# Nanobody Substitutions Against a ComF Family Protein

The target is a ComF family protein from *Kerstersia gyiorum*.

Target sequence: MPCAACLADLRQGQQRLPPLALAGLASICEAFAYTPPGDVLVWQYKVELRLRHARLLANLMADAWLAQAGSAPRRVLVPVPSSRRSLQRRGFNPARELSRHLARRLGAEEQPAWLRRTETEHKQAALGRQARRAILDGVFHCPQRIGGNAVLLVDDVVTTGSTASAAALALKAAGASSVALLAAARVPPPDWATDT

Starting nanobody, numbered sequentially along the chain: QVQLVESGGGLVQPGGSLRLSCAASGSIGYILRVGWYRQAPGEQRESVASMFSGGTTKYADSVKGRFTISRDNAKNTVALQMNSLKPEDTAVYYCHADILYDSDAEDYWGQGTQVTVSS

Computed backbone of the complex, before any changes:
């Protein structure tokens, strides 16, 4: 559990990441970068399943969103669905838990049913960015028309943003007027993997 | 998808040193955390050292000051330098990684390498 000093470090240690422009997304907001101490905090939430971090993360996300959005009209919150494998392993959707707390904190409507995820047997790892994006086509769909609502897409961790872009395009195809992304953390492009 | 292969284990005298290496191959996503666990016969597996790709390192209290985790991003390898080895460090050491594929995290284990510190 992070202490008050660790929370201050999260806010002060947030680094400026390169701009990220993605199809379907009007804007991207993250509460912090995947750097110390945020790297451990996100890992504890997402991998060690420390659900009690959900309220803390959602509060940080709400603060970042309110600072960026100001008095802009409210958006409907839609969490990115987990894959079936991830749900079986964890028993919950980390983005959904954040979205639930965000809805209360922001006084916003949540519509998790607006995004469905189709399971496939394809593997995303080590593919180039363009090929990975092609695999994500059709993975998400919105099963209903959503009538021109502005959407705030919620996720816990964003890397390239390919998942968020695919989700946003599905929402726009269903009639969303605008989709913005709010994440707990953004990971800079990896210097760890040597994909070829 | 991902294969983790440890090397560098062996027999060493108390006070000696060993350097373990973990090589990753296959469909490698974004490494969130990589680290070393160990398990002695009849004991539970325990975390020894972790390196988070964001920069944080963590160590078990029993190895602080003696073990150092490091990485070579160009070779997709992680090393554990083990100095001042003690008989209680005798165990099978496993490489373990948490890897993010876009929004999904998965973990992988190596096969293990034996470290024996013979008094």
């Amino acid at each position: 559990m992070p202490c008050a000093a660790c929370l201050a470090d999260l806010r002060q240690g947030q680094q400026r990441l390169p701009p990220l422009a993605l199809a379907g997304l009007a804007s991207i907001c993250e509460a912090f970068a995947y750097t110390p101490p945020g790297d451990v905090l996100v890992w504890q939430y997402k991998v060690e399943l420390r659900l009690r971090h959900a309220r803390l993360l959602a509060n940080l996300m709400a603060d970042a969103w309110l600072a960026q959005a100001g008095s802009a009209p409210r958006r409907v919150l839609v969490p990115v669905p987990s894959s079936r494998r991830s749900l079986q392993r964890r028993g919950f959707n980390p983005a959904r838990e954040l979205s639930r707390h965000l809805a209360r904190r922001l006084g916003a409507e949540e519509q998790p049913a607006w995004l469905r995820r189709t399971e496939t047997e394809h593997k995303q790892a080590a593919l180039g960015r363009q090929a990975r994006r092609a695999i994500l086509d059709g993975v998400f769909h919105c099963p209903q028309r959503i009538g021109g609502n502005a959407v705030l897409l919620v996720d816990d961790v964003v890397t390239t943003g390919s998942t968020a872009s695919a989700a946003a395009l599905a929402l726009k195809a269903a009639g969303a007027s605008s989709v913005a992304l709010l994440a707990a953390a953004r990971v800079p492009p990896p210097d760890w993997a040597t994909d070829t | 998808q991902v294969q983790l292969v440890e090397s560098g284990g062996g027999l060493v005298q108390p006070g000696g040193s060993l350097r373990l290496s973990c090589a990753a191959s296959g469909s490698i996503g974004y490494i969130l955390r990589v680290g070393w666990y160990r398990q002695a016969p009849g004991e539970q597996r325990e975390s020894v050292a972790s390196m988070f790709s964001g920069g944080t390192t963590k160590y078990a209290d029993s190895v602080k000051g003696r073990f150092t985790i490091s990485r070579d991003n160009a070779k997709n390898t992680v090393a554990l330098q083990m100095n001042s080895l003690k008989p209680e460090d005798t165990a099978v050491y496993y490489c373990h990684a948490d890897i993010l594929y876009d929004s999904d995290a998965e973990d992988y284990w190596g096969q293990g390498t034996q470290v024996t510190v013979s008094s």

Every structure and outcome here is computed by prediction, and none has been measured.

## 1. A105Y

In the nanobody's CDR3, Ala105 rests against target Lys46, and its backbone hydrogen-bonds to target Arg89. Substituting tyrosine is predicted to be neutral, so the starting design remains the baseline. The ring meets target Val47 and Arg89 instead of Lys46, and the backbone bond survives, suggesting an even trade.

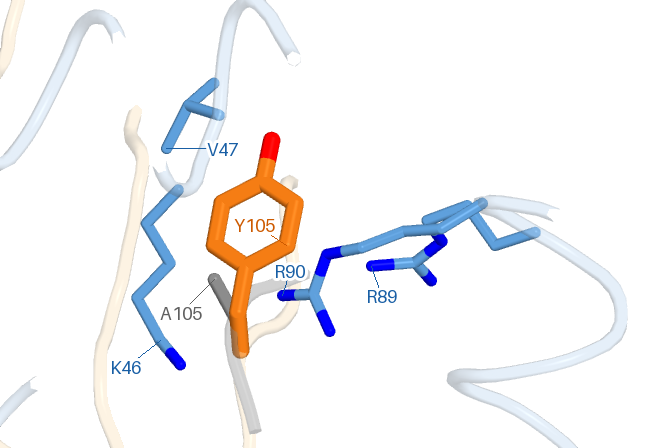
A105Y near target Lys46, Val47, Arg89 and Arg90, with the old side chain gray, the new one orange and target residues blue. Dashes in these pictures mark polar contacts in a single prediction; the text goes by what most predictions agree on, which may be fewer bonds.

## 2. G55R

Gly55 in CDR2 makes a backbone hydrogen bond to target Asp39. Arginine here is disfavored by the calculation. It forms a salt bridge with target Asp195, but the backbone bonds from binder positions 55 and 56 to Asp39 disappear. Glycine may permit a loop shape worth more than the added charge pair.

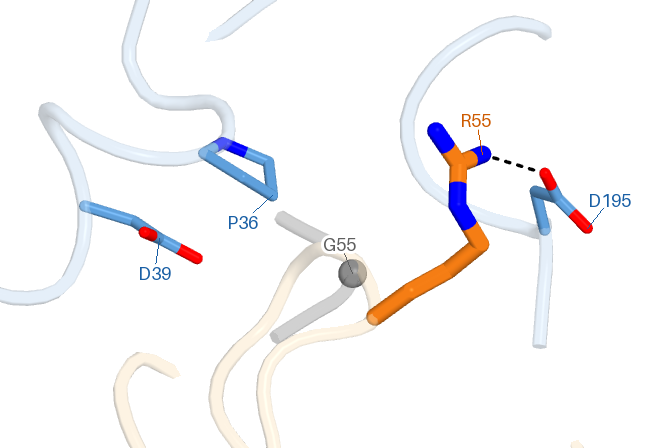
G55R with target Pro36, Asp39 and Asp195.

## 3. L32V

Leu32 in CDR1 lies against target Tyr34 and hydrogen-bonds to it through the backbone. The valine design is a poorer predicted binder. Val32 touches target Tyr34 and Trp43, but the pose shifts, and binder residues 32 and 55 lose their backbone bonds. The shorter, beta-branched side chain probably fits this aromatic patch less well.

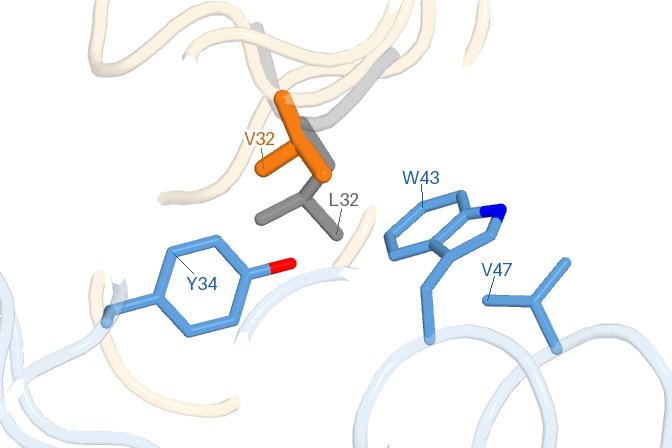
L32V beside target Tyr34, Trp43 and Val47.

## 4. S53A

Ser53 in CDR2 only grazes target Tyr34. Replacing it with alanine is predicted to be deleterious. The faint contact persists, but the backbone bonds to target Asp39 from binder Gly55 and Thr56 give way to one from Gly54. The serine hydroxyl may help shape the loop.

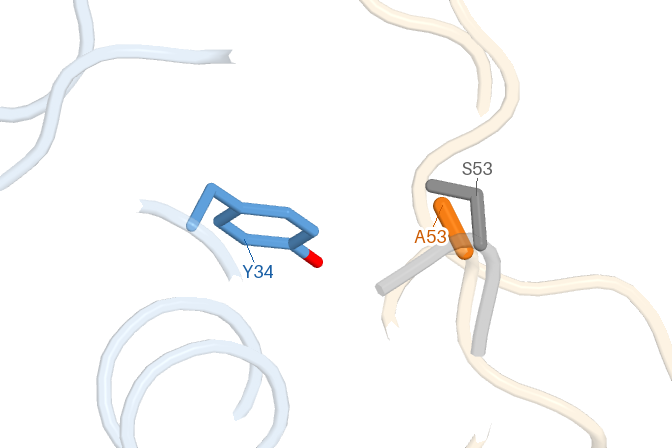
S53A next to target Tyr34.

## 5. S53T

The same serine, at the fringe of target Tyr34, now becomes threonine. The calculation favors this design, which becomes the baseline. Thr53 still scarcely reaches Tyr34, while binder Tyr30 gains contact with target Pro189 and binder Asn73 loses its packing against target Trp192. These contacts explain little; keeping the hydroxyl while adding a methyl may steady CDR2.

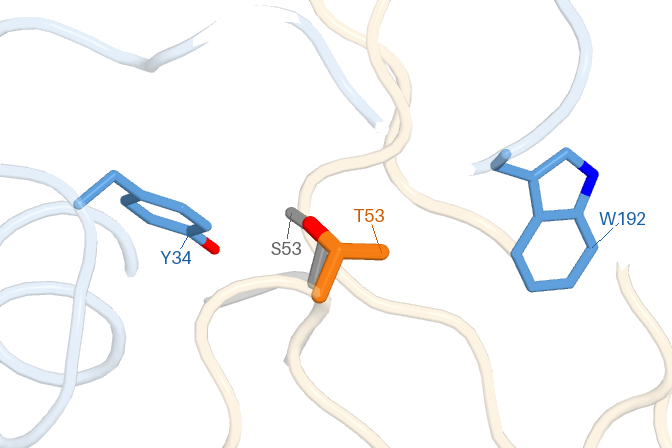
S53T with target Tyr34 and Trp192.

## 6. L32A+F52Y

Binder Leu32 contacts target Tyr34, and Phe52 in CDR2 covers target Asp39, Val40 and Trp43. With alanine and tyrosine in their places, the design is a far poorer predicted binder. Ala32 touches Tyr34 and Trp43 without the backbone bond, Tyr52 loses Asp39, and binder Gly55 and Thr56 lose their backbone bonds to that aspartate. Reduced nonpolar bulk or the added hydroxyl could be responsible.

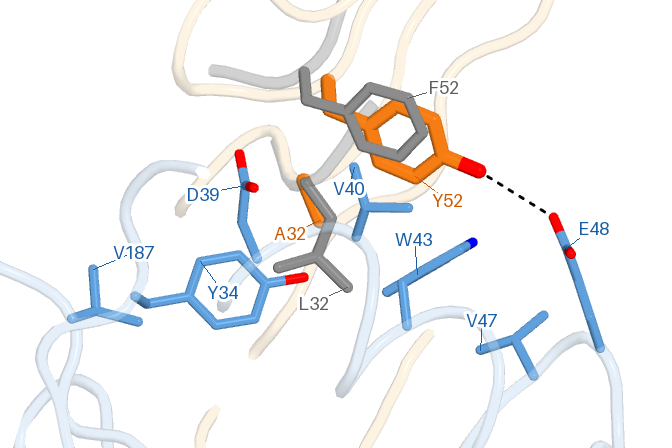
L32A+F52Y among target Tyr34, Asp39, Val40 and Trp43.

## 7. G29Q

Gly29 in CDR1, which just brushes target Thr194, is changed to glutamine. The prediction is essentially unchanged, and the baseline stays. Gln29 hydrogen-bonds to target Arg132, while binder Arg71 loses contact with target Trp192. A peripheral polar bond may gain little over bonding to water.

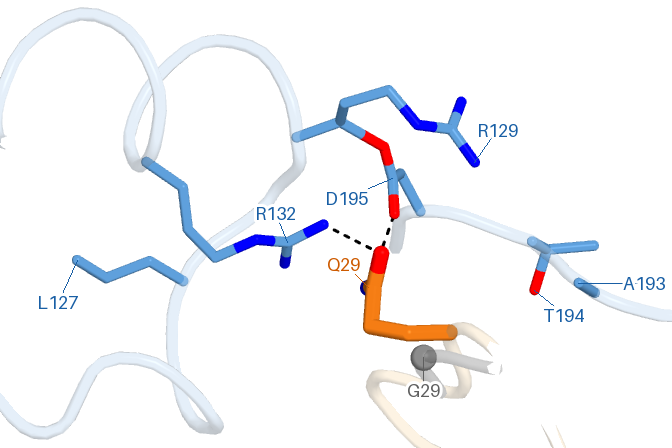
G29Q near target Arg129, Arg132 and Thr194.

## 8. L32M

Binder Leu32, with its packing and backbone bond to target Tyr34, is replaced by methionine. The substitution is predicted to be beneficial and joins S53T in the baseline. In a shifted pose, Met32 spans target Tyr34, Trp43 and Val47, though the backbone bond is lost and CDR1 gives up contacts with target Pro189, Pro190 and Trp192. A long, flexible side chain plausibly follows the nonpolar surface better than a branched one.

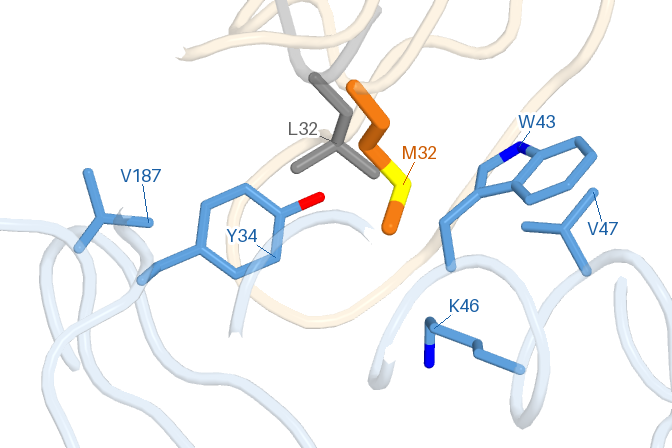
L32M with target Tyr34, Trp43, Lys46 and Val47.

## 9. D104E

Asp104 in CDR3 forms a salt bridge with target Arg117. Lengthening it to glutamate is predicted to be neutral, and aspartate is retained. Glu104 keeps the bridge and adds hydrogen bonds to target Ser83 and Ser86. The shared negative charge seems to matter more than reach.

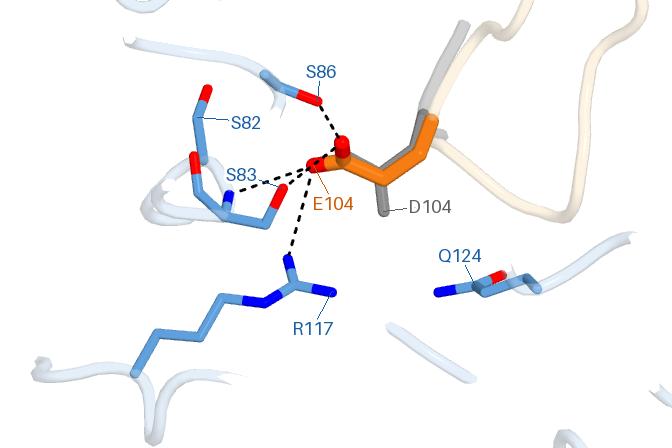
D104E with target Ser83, Ser86 and Arg117.

## 10. M32Y

Binder Met32, lying across target Tyr34, Trp43 and Val47, becomes tyrosine. This is strongly disfavored by the calculation. No reliable binding arrangement emerges, so new contacts cannot be assigned. A rigid ring may be too bulky for a space that accommodates methionine.

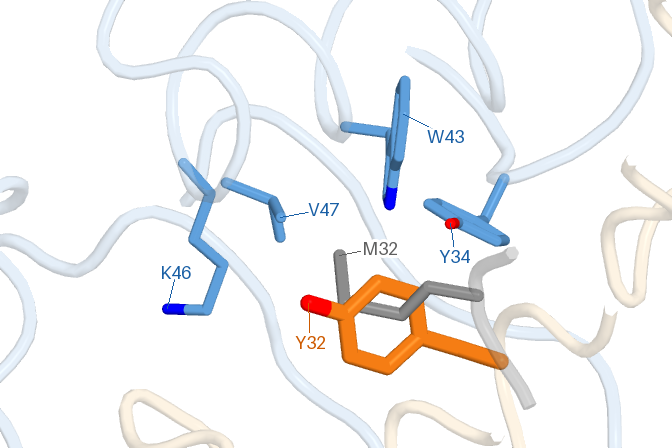
M32Y with target Tyr34, Trp43, Lys46 and Val47.

## 11. T53L+D107V

In this baseline, binder Thr53 touches target Tyr34, and Asp107 in CDR3 forms a salt bridge with target Arg89. Substituting leucine and valine, respectively, is predicted to be highly deleterious. Leu53 still meets Tyr34, but Val107 makes no lasting contact with the target. Losing the charge pair is a plausible cause, as is losing the hydroxyl at 53; this design cannot separate them.

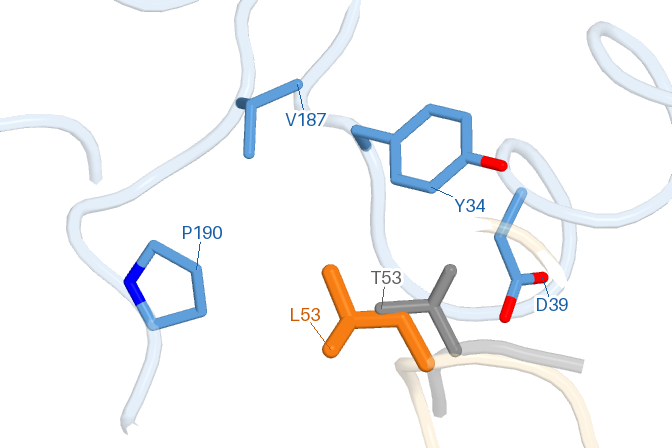
T53L, from the paired design, near target Tyr34, Asp39, Val187 and Pro190.

## 12. M32V+D102Q

Binder Met32 sits against target Tyr34, Trp43 and Val47, while Asp102 in CDR3 hydrogen-bonds along the target stretch from Thr159 to Thr163. Changing them to valine and glutamine gives a much poorer predicted binder. The model cannot place the nanobody with confidence. Valine was already unfavorable at 32, so the glutamine's share of the loss is unknown.

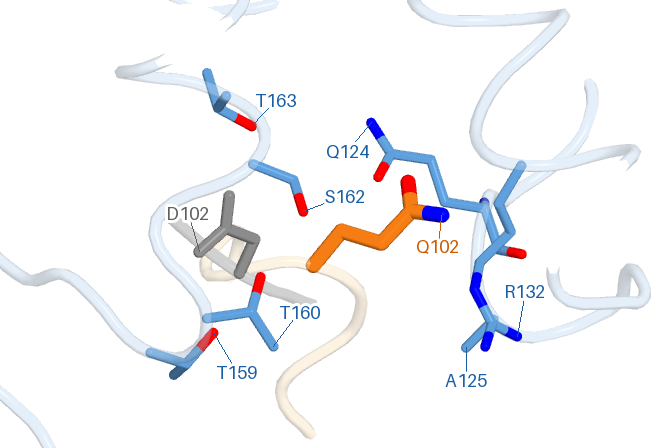
D102Q, with the variant laid onto the earlier design's pose, near target Thr159, Thr160, Ser162 and Thr163.

## 13. Y30F+D102S

Tyr30 in CDR1 contacts target Tyr34 and Val187, and binder Asp102 bonds to the target's Thr159 to Thr163 stretch. The combination of phenylalanine and serine is favored by the calculation and becomes the baseline.

The pose shifts. Phe30 keeps the ring's contacts and adds target Thr159, while Ser102 exchanges the aspartate's network for a backbone bond to target Arg117. Binder Met32 gains a backbone bond to target Tyr34 and contact with Lys46. Shedding a hydroxyl and a charge may let the loops settle with less cost in displaced water, but neither substitution can be credited alone.

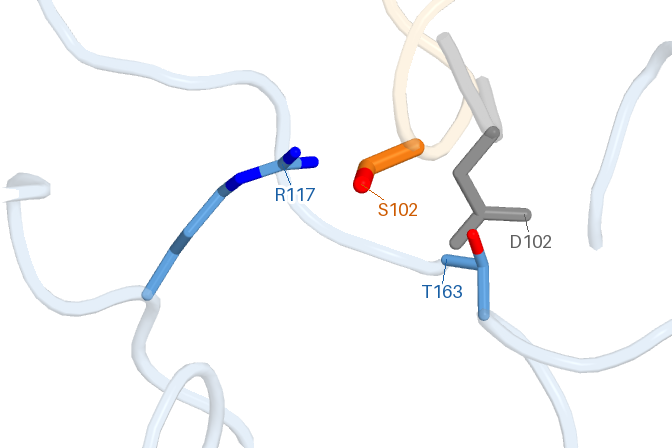
D102S with target Arg117 and Thr163, the old binder laid onto the new pose.

## 14. D98F

Asp98 in CDR3 hydrogen-bonds to target Trp43 and lies against Trp43 and Val47. The calculation strongly disfavors phenylalanine here. The ring touches both residues but cannot make the hydrogen bond. Despite the nonpolar surroundings, the indole NH of Trp43 probably needs an acceptor, and the ring may also crowd the site.

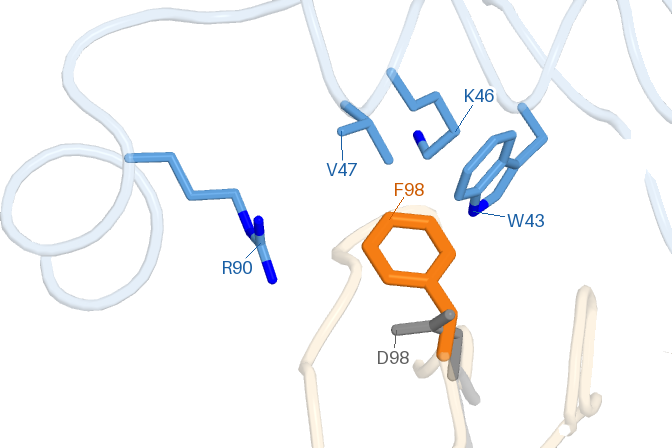
D98F beside target Trp43, Lys46, Val47 and Arg90.

## 15. A105W

Binder Ala105 now touches target Lys46 and makes backbone bonds to target Arg89 and Arg90. Tryptophan in its place is predicted to be deleterious. It contacts Val47 and both arginines but loses Lys46 and the backbone bond to Arg90. Since tyrosine was tolerated in the starting design, the larger ring or the altered pose may account for the cost.

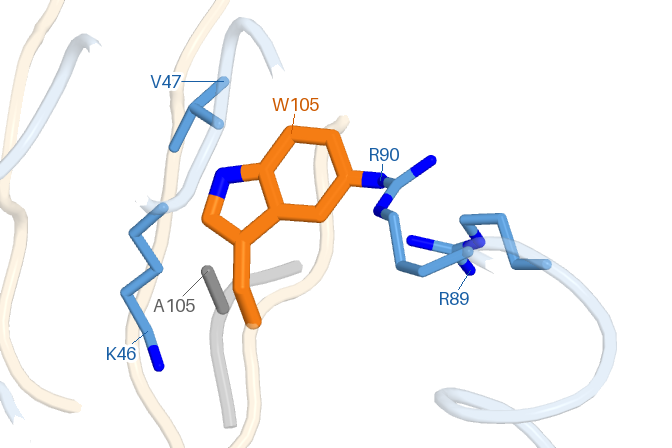
A105W with target Lys46, Val47, Arg89 and Arg90.

## 16. A105G

Binder Ala105, against target Lys46 and bonded to Arg89 and Arg90, is trimmed to glycine. The result is a poorer predicted binder. Gly105 retains only the backbone bond to Arg89, and binder Asp98 loses contact with target Val47. Removing the methyl probably costs packing and loosens the loop.

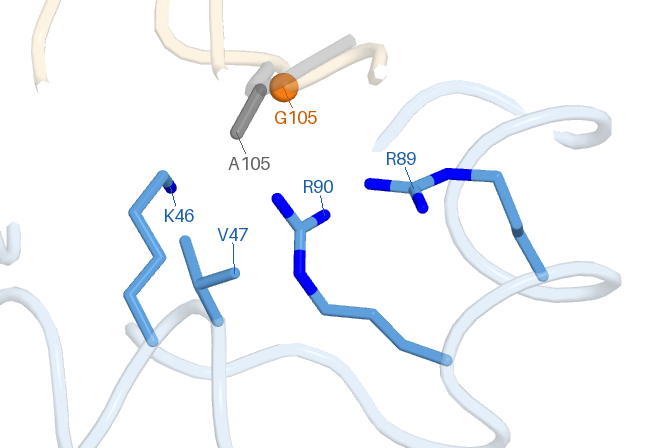
A105G with target Lys46, Val47, Arg89 and Arg90.

## What the predictions favor

The best design is Y30F+L32M+S53T+D102S, from design 13. It is a far better predicted binder than the starting nanobody, with a confidently modelled interface.

Final sequence: QVQLVESGGGLVQPGGSLRLSCAASGSIGFIMRVGWYRQAPGEQRESVASMFTGGTTKYADSVKGRFTISRDNAKNTVALQMNSLKPEDTAVYYCHADILYSSDAEDYWGQGTQVTVSS

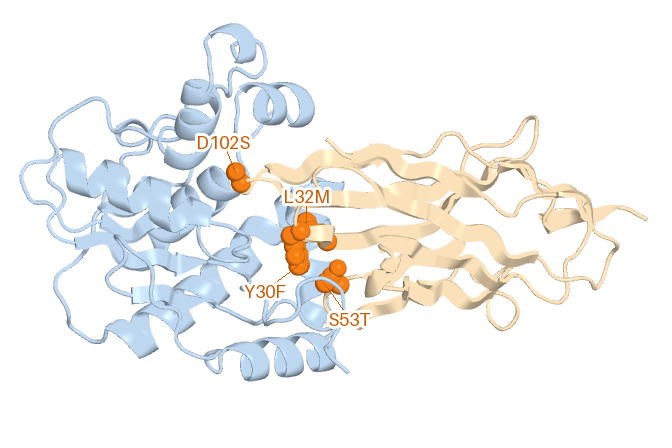
The final complex, with the target pale blue, the binder pale orange and side chains that differ from the start as orange spheres.

Against the target's Tyr34 and Trp43, the predictions favor flexible, nonpolar methionine at binder position 32 over leucine, valine or tyrosine. Binder Phe30 and Phe52 supply aromatic packing, and Asp98 gives Trp43 a hydrogen-bond partner. Phe30 is supported only together with Ser102.

At target Asp39, they favor a CDR2 that preserves the backbone bonds of Gly55 and Thr56, with small, hydroxyl-bearing threonine at 53. Target Arg117, Arg85 and Arg89 are met by acidic binder residues at 104, 106 and 107. Either acid serves at 104, Glu106 is untested, and alanine suffices at 105.

The substitutions to avoid, by these predictions, are those that remove the hydroxyl at 53, put a long side chain at 55, replace the acceptor at 98 with a nonpolar ring, or place glycine or tryptophan at 105. Across these designs, an added contact is no reliable sign of better predicted binding, especially when it displaces an existing hydrogen bond.